Q: The target is the LON peptidase substrate-binding domain-containing protein from Alphaproteobacteria.

Target sequence: MKKLPDIIPLFPLTGAILLPKGYLPLNIFEPRYIEMVEAAHDSDGIIGMIQPKGARISNTRDNNDLYGTAKRGRPIYKTGCAGLITKMETIGENQYLVILNGISRFEILEELPMVNSYREARVSNANFSEDGNEKPLTDKKLKERYLSSLKKYFNRFNMDINPSDFSDISDEEIINSMAMICPFDSAEKQLIIETSTLTDRAKLMIKIIDFNLLQHDIASEGNLH

Starting minibinder: EVISILLRIIPRFTSNNGEDPAEGLPNLTEEVEDLLQKLVKAVEEGDEEEVEKVLEAIEELSDSEKQLIISYLQFFLFFFIKKNN

Modelled complex:
Amino acid sequence: MKKLPDIIPLFPLTGAILLPKGYLPLNIFEPRYIEMVEAAHDSDGIIGMIQPKGARISNTRDNNDLYGTAKRGRPIYKTGCAGLITKMETIGENQYLVILNGISRFEILEELPMVNSYREARVSNANFSEDGNEKPLTDKKLKERYLSSLKKYFNRFNMDINPSDFSDISDEEIINSMAMICPFDSAEKQLIIETSTLTDRAKLMIKIIDFNLLQHDIASEGNLH
Amino acid sequence: EVISILLRIIPRFTSNNGEDPAEGLPNLTEEVEDLLQKLVKAVEEGDEEEVEKVLEAIEELSDSEKQLIISYLQFFLFFFIKKNN
């Protein structure tokens, strides 16, 4: 099991998830998040990626005080993924390119009072002990179906993926990276991150892909007139 | 470098607002395909000036269309890194 700090900073971001062995590039330009990544870089290098809940409520970008509105911002999901800063590079004026590598999923035990300009939480990864070391899929038919579904899915984007493109990549990295990359909506991505086993995430992704492809086919038939 | 350009492009669109796509998988329009082909060509050639021109046009697309382009670029980055490392 990967060891996480008891308390980690949170970076809320809708529609982008992190999963173990995945890589997530970020453009950090808001002063609060510049402070966050600088502090993490000087310490354990850990950032907790988390999604806000629900539909976007009318965002007033008010001048949050340290005690109030930022703490009472949009609610967040309980499950996220801890990322290790593997690259942090200044780009232009007061901006960072930050690359996160997914280490382990976590659950929020307690969100802490705001001391900094960004949110922090006490976390546990006890329910994700296999993250980063999940065993390969033993059901070879499931892996074949998974790759076939991905191939159909990306054919819509004029991308022809070959199974040989995955031959040197672990099943955990394939499934987790594709979950991050595929243009699933935020609720679908959240359901994937909350799905415990690699096998069940693969099955869930096949269902999501098949449903999305069916919806596309229905819309295309409607346009034939 | 292709990798360096991709690492700078991708987060430009993912950290902006994170809005959900309203209607699931977006349709691939001729406009989006053309912009994507121009972007990939400019990235592969290292033509950063052309990359910026294409990115400006992409910024005018819907969030669903941008998400599609970002997914393609992340896919391209994923395999480019794996083949070169």
């Amino acid at each position: 099991m990967k060891k996480l700090p008891d308390i980690i900073p949170l970076f809320p971001l809708t529609g982008a998830i992190l999963l173990p062995k995945g890589y997530l590039p970020l453009n950090i330009f808001e002063p609060r998040y510049i402070e966050m990544v600088e502090a993490a870089h000087d310490s354990d290098g850990i950032i907790g990626m988390i999604q806000p809940k629900g539909a976007r409520i009318s965002n007033t970008r008010d001048n949050n005080d340290l005690y109030g509105t930022a703490k009472r911002g949009r609610p967040i999901y309980k499950t996220g993924c801890a990322g290790l800063i593997t690259k942090m590079e200044t780009i232009g004026e007061n901006q960072y390119l930050v690359i996160l590598n997914g280490i382990s999923r976590f659950e929020i035990l307690e969100e802490l009072p705001m001391v900094n300009s960004y949110r922090e939480a006490r976390v546990s990864n006890a329910n994700f002990s296999e993250d980063g070391n999940e065993k390969p899929l033993t059901d070879k038919k499931l892996k074949e179906r998974y790759l076939s579904s991905l191939k159909k899915y990306f054919n819509r984007f004029n991308m022809d993926i070959n199974p040989s493109d995955f031959s040197d990549i672990s099943d955990e990295e394939i499934i987790n990276s594709m979950a991050m990359i595929c243009p699933f909506d935020s609720a679908e991505k959240q359901l994937i991150i909350e799905t415990s086993t690699l096998t069940d995430r693969a099955k869930l992704m096949i269902k999501i892909i098949d449903f999305n492809l069916l919806q596309h086919d229905i819309a295309s038939e409607g346009n034939l007139h | 470098e292709v990798i360096s350009i991709l690492l700078r492009i991708i987060p430009r669109f993912t950290s902006n607002n994170g809005e959900d796509p309203a209607e699931g998988l977006p349709n691939l329009t001729e406009e989006v395909e053309d912009l994507l082909q121009k972007l990939v060509k400019a990235v592969e050639e290292g033509d950063e000036e052309e990359v910026e021109k294409v990115l400006e046009a992409i910024e005018e697309l819907s969030d669903s269309e941008k998400q599609l382009i970002i997914s393609y670029l992340q896919f391209f980055l994923f395999f480019f890194i794996k083949k070169n490392n």

A: All structures and binding effects here, however plausible, are computed rather than measured.

Q: What does the first trial, p.Ser15Gly/p.Leu28Phe/p.Tyr72Asn, do to the binder?

A: Predicted affinity falls against the starting design, which remains the reference. In the binder's loop, Gly15 lacks serine's hydrogen bond to the target's Asn27 backbone, while Phe28 keeps target Phe157 and adds Asn158. Asn72, in helix 4, still touches target Met159. Binder Asp20 and Pro26 also lose hydrogen bonds, so the loop may be less well anchored, though no single mutation can be blamed.

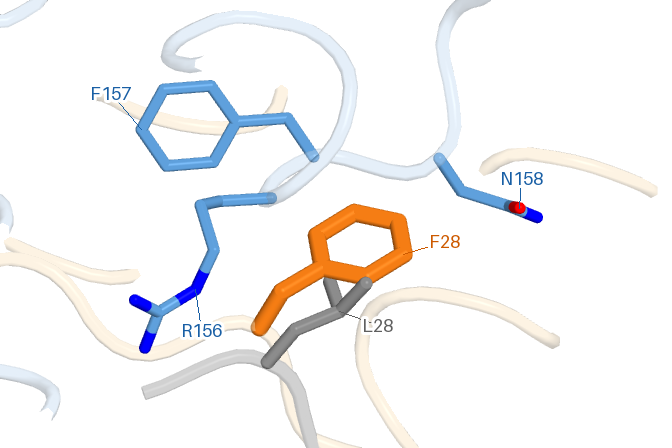
The p.Leu28Phe site, with the old side chain gray, the new one orange, and target Arg156, Phe157 and Asn158 blue. Dashes in these pictures mark polar contacts in a single prediction; the text goes by what most predictions agree on, which may be fewer bonds.

Q: What about p.Gln74Asp, in helix 4?

A: It lowers predicted affinity. Both side chains rest against target Ile181, but a negative charge probably suits that hydrophobic neighbor less than a neutral amide does. Binder Asp20 also loses its hydrogen bond to the target's Ser186 backbone.

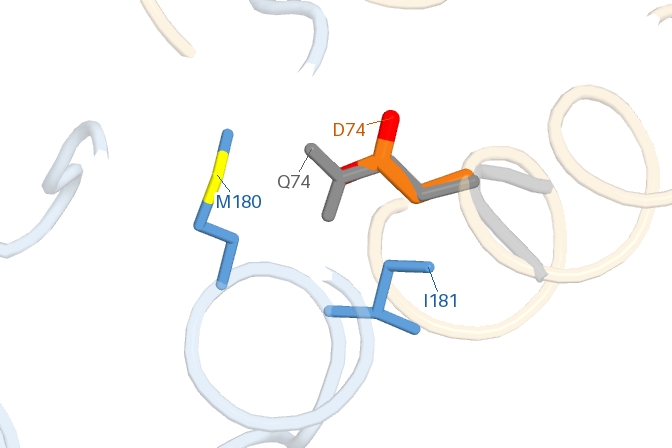
The p.Gln74Asp site beside target Met180 and Ile181.

Q: And p.Asp20Glu, in the loop?

A: Predicted affinity holds about level, and the reference stays. Glutamate keeps the charge and reproduces aspartate's hydrogen bonds to target Ser186, so the extra length seems to be tolerated.

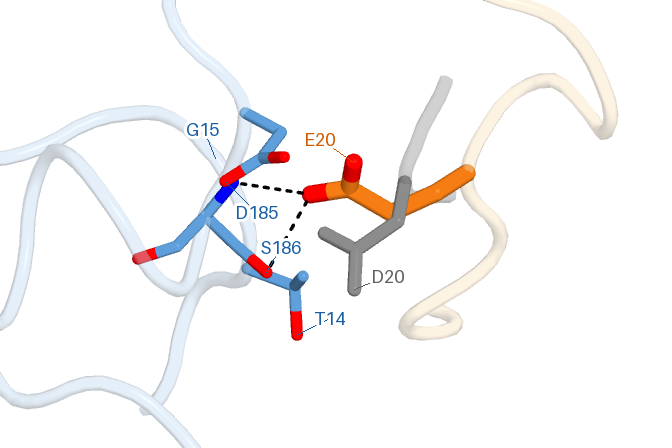
The p.Asp20Glu site with target Thr14, Gly15, Asp185 and Ser186.

Q: How does p.Ser71Lys/p.Phe75Gln/p.Phe79Met fare?

A: Predicted affinity falls sharply, and the binder cannot be placed reliably. In the reference, its Ser71 hydrogen-bonds to the target's Ile181 backbone, Phe75 nestles among target Phe154, Met159, Ile161 and Met178, and Phe79 meets target Asp165 and Phe166. Putting charged and polar groups on this largely hydrophobic face of helix 4 is a plausible cause, but the mutations cannot be separated.

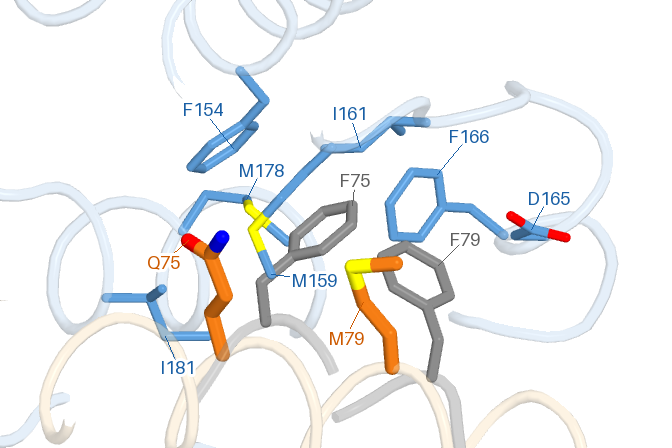
The p.Phe75Gln/p.Phe79Met sites with target Phe154, Met159, Ile161, Phe166 and Met178.

Q: What follows from p.Pro11Ala, in helix 1?

A: Predicted affinity rises, making this the new reference. Alanine covers the same target residues as proline: Pro25, Leu26 and Asn27. Binder Ser15 now also leans on target Asn27, and binder Leu28 on target Asn158. Alanine favors helices and restores a backbone NH, which may help this helix and the following loop settle.

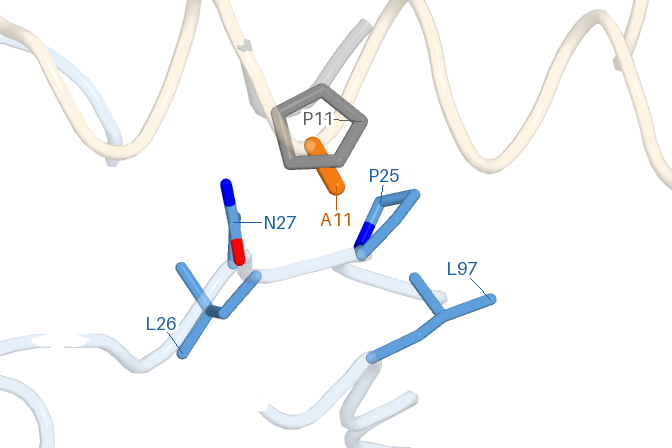
The p.Pro11Ala site facing target Pro25, Leu26 and Asn27.

Q: The next trial is p.Gln74Tyr. What happens?

A: There is little change in predicted affinity, so glutamine stays. Tyrosine keeps target Ile181, reaches target Pro25 and hydrogen-bonds to the target's Tyr23 backbone, while binder Glu19 loses touch with target Arg56. The site evidently has room for a large neutral ring, but the added contacts bring no net gain.

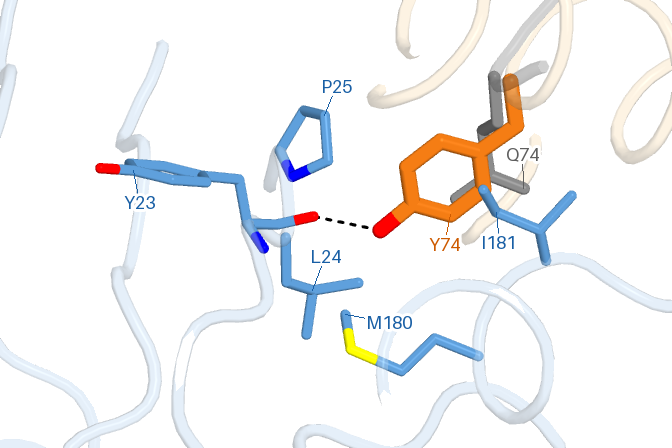
The p.Gln74Tyr site with target Tyr23, Pro25 and Ile181.

Q: And p.Ser71Gln?

A: The result is a large fall in predicted affinity. Glutamine still touches target Pro183 but lacks serine's hydrogen bond to the target's Ile181 backbone. Binder Gln67, Glu19 and Asp20 lose interactions too. A short hydroxyl side chain probably lets helix 4 sit close while bonding to the backbone, which a longer amide fails to do.

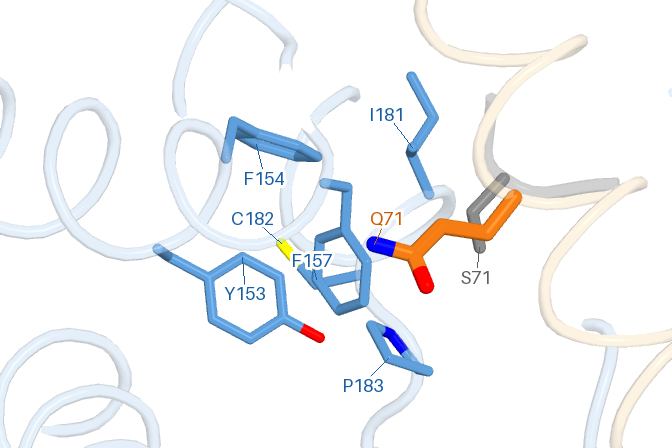
The p.Ser71Gln site with target Phe157, Ile181, Cys182 and Pro183.

Q: What does p.Thr14Gln/p.Asn17Pro/p.Leu25Lys do in the loop?

A: It raises predicted affinity, and all three mutations enter the reference. The binder's Thr14 and Asn17 only grazed the target; now Gln14 hydrogen-bonds to the target's Pro25 backbone, and Pro17 lies against target Phe11 and Tyr33. Lys25 gives up leucine's contacts with target Tyr153, Arg156 and Phe157 for salt bridges to target Asp185 and Glu188 and a hydrogen bond to Asn212.

Binder Ser15 also switches its backbone partner from target Asn27 to Thr14, and binder Asp20 pairs with target Arg74. The loop seems better matched to its surroundings, though the credit belongs to the set.

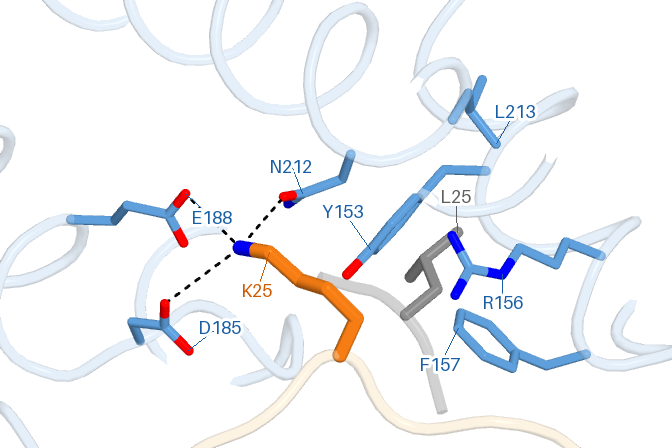
The p.Leu25Lys site with target Phe157, Asp185, Glu188 and Asn212.

Q: Where does p.Ala11Asn/p.Asn16Leu/p.Leu77Val lead?

A: To a steep fall in predicted affinity. Asn11 keeps target Asn27 but loses Pro25 and Leu26. Leu16 meets target Phe29 as asparagine did, while the shorter Val77 no longer holds target Tyr23. Binder Leu7, Ile10 and Gln14 lose contacts as well, suggesting that helix 1 is displaced, perhaps by the larger polar residue at 11.

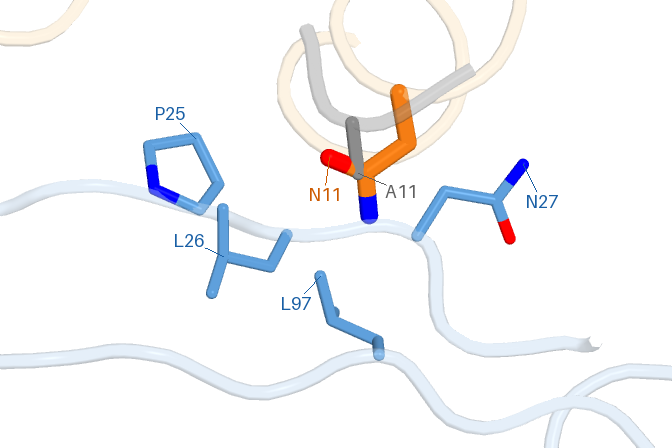
The p.Ala11Asn site with target Pro25, Leu26, Asn27 and Leu97.

Q: What about p.Asp20Gln/p.Gln74Val/p.Phe75Asp?

A: Predicted affinity drops heavily, and no trustworthy binding arrangement emerges. The mutations remove the charge that paired with target Arg74, put a helix-disfavoring valine beside target Ile181, and replace the ring lying against target Phe154, Met159 and Ile161 with a carboxylate. Burying that charge would be costly, making Asp75 a likely but unproven cause.

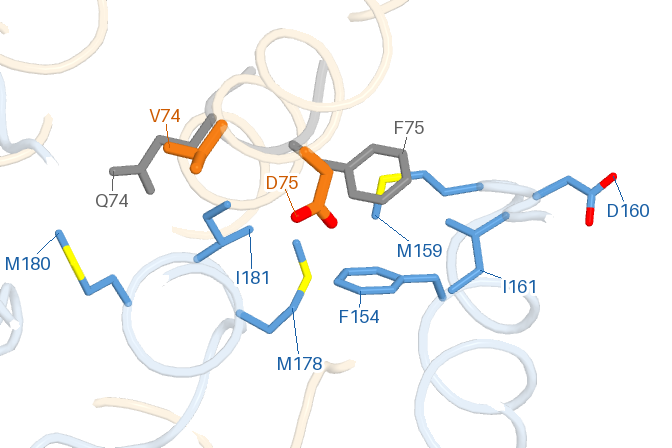
The p.Gln74Val/p.Phe75Asp sites, overlaid on the reference's pose, with target Phe154, Met159, Ile161 and Ile181.

Q: How does p.Ala11Glu/p.Pro26His/p.Tyr72Met compare?

A: Its predicted affinity falls far below that of the reference. Glu11 hydrogen-bonds to target Asn27 and touches Ile91, but leaves Pro25 and Leu26. His26 trades target Phe157 for a backbone hydrogen bond to Arg156, and Met72 adds target Phe157 to Met159. As in the Asn11 variant, binder Leu7 and Ile10 lose target Ile99 and Pro25, respectively. That recurrence suggests position 11 is a poor place for larger polar groups, although neither was tested alone.

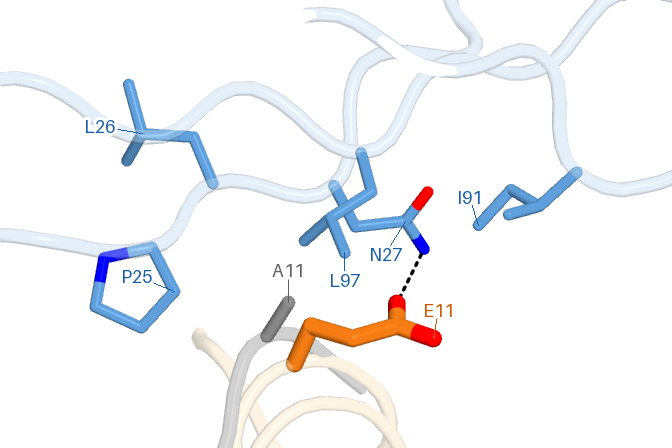
The p.Ala11Glu site with target Pro25, Leu26, Asn27 and Ile91.

Q: What does p.Ser71Gln do on the current reference?

A: Predicted affinity falls again, though less steeply. Glutamine touches target Ile181 and Pro183, but the hydrogen bond to the Ile181 backbone is once more missing, and binder Glu23 loses interactions with target Asp185 and Ser186. Losing the same bond in both backgrounds supports the idea that it matters.

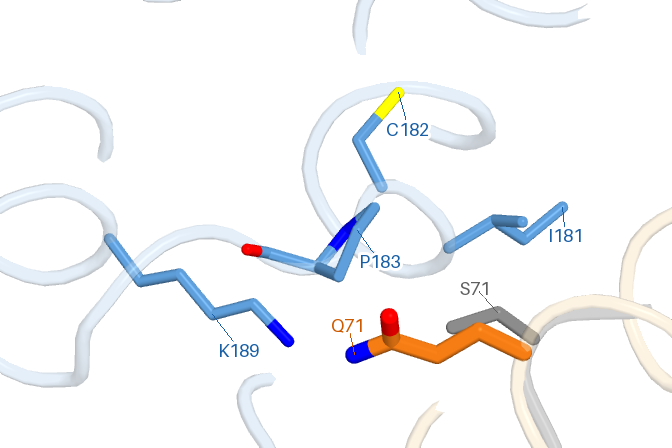
The p.Ser71Gln site with target Ile181, Pro183 and Lys189.

Q: And p.Ile10Thr/p.Pro17Lys/p.Lys25Asn?

A: This combination lowers predicted affinity. Thr10 stays against target Pro25, with less hydrophobic surface. Lys17 exchanges proline's contacts with target Phe11 and Tyr33 for a hydrogen bond to the target's Gly15 backbone. Asn25 hydrogen-bonds to target Arg156 and Asn212 but cannot form lysine's salt bridges. Binder Gln14 and Ser15 also lose the hydrogen bonds they gained earlier, so the new ones apparently do not make up for the losses.

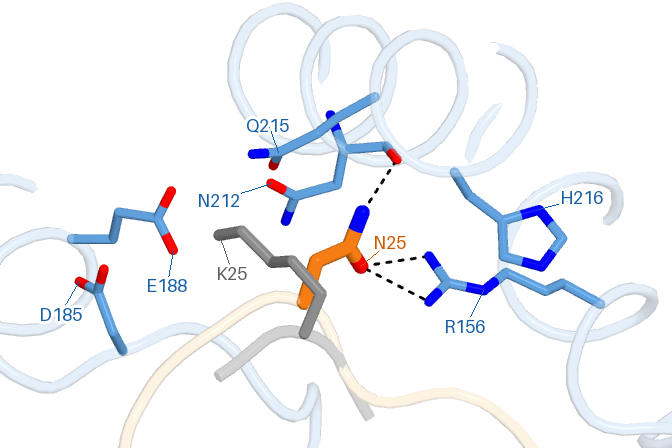
The p.Lys25Asn site with target Arg156, Asp185, Glu188 and Asn212.

Q: What comes of p.Glu23Arg/p.Leu28Ser/p.Phe79Trp?

A: A fall in predicted affinity. Binder Glu23 hydrogen-bonded to target Ser186 but sat near the like-charged Asp185; arginine finds no lasting partner, despite its opposite charge. Ser28 keeps target Phe157 but loses Asn158, and Trp79 keeps target Asp165 but loses Phe166. Binder Gln67 and Leu77 also lose interactions. Poorer packing may outweigh any relief of repulsion.

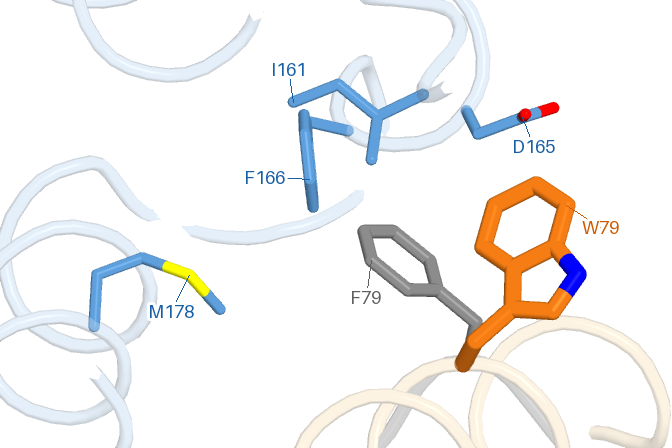
The p.Phe79Trp site with target Ile161, Asp165, Phe166 and Met178.

Q: And p.Glu23Tyr/p.Glu33Lys/p.Phe79Met?

A: Predicted affinity rises, and this becomes the reference. Tyr23 lies against target Gly15, giving up the Ser186 hydrogen bonds but removing the negative charge near target Asp185. Lys33, in helix 2, only brushes target Asn158, to which glutamate hydrogen-bonded. Met79 preserves the contacts with target Asp165 and Phe166. Binder Phe75 gains target Met178, and binder Lys25 gains target Gln215. Less repulsion and closer packing may both help, but the contacts do not single out a cause.

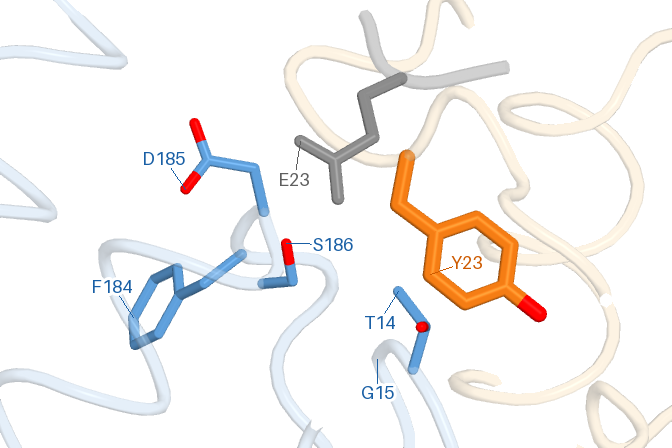
The p.Glu23Tyr site with target Thr14, Gly15, Asp185 and Ser186.

Q: Which design is best overall?

A: This last one, carrying p.Pro11Ala/p.Thr14Gln/p.Asn17Pro/p.Glu23Tyr/p.Leu25Lys/p.Glu33Lys/p.Phe79Met. Its predicted affinity is far above that of the starting design, and its interface is modelled with confidence.

Final sequence: EVISILLRIIARFQSNPGEDPAYGKPNLTEEVKDLLQKLVKAVEEGDEEEVEKVLEAIEELSDSEKQLIISYLQFFLFMFIKKNN

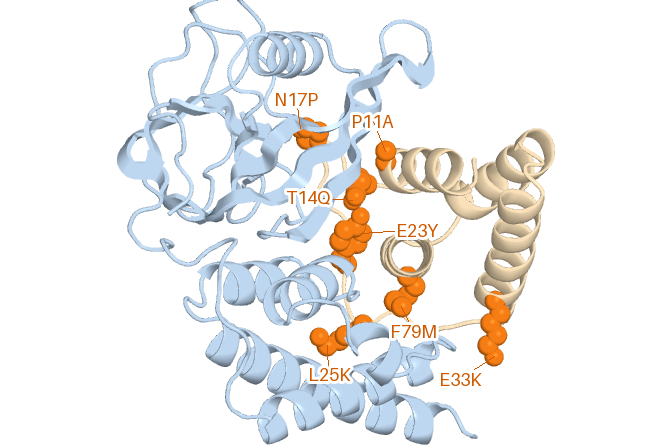
The final complex, with the target pale blue, the binder pale orange and the mutated side chains as orange spheres.

Q: What does this target want from a binder?

A: The predictions favor a hydrophobic face on helix 4. Binder Phe75 covers the target patch around Phe154, Met159, Ile161 and Met178, while Phe78, never varied, extends it toward Ile169 and Ile181. Position 71 suits a small serine that bonds to the target backbone, 74 accepts neutral glutamine or tyrosine, and methionine serves at 79. On helix 1, they favor alanine at 11, with Leu7 and Ile10 against target Pro25.

In the binder's loop, Gln14, Pro17 and Lys25 are favored as a set, offering a backbone hydrogen bond, a ring against target aromatics and a positive charge near acidic residues, although the Lys25 salt bridges are not evident in the final model. Neutral Tyr23 beside target Gly15 belongs to another favored set.

The predictions argue against glutamine at 71 and aspartate at 74. Less certainly, since these came in combinations, they disfavor polar or charged residues at 75 and larger polar ones at 11, where new hydrogen bonds are unlikely to repay lost hydrophobic contact.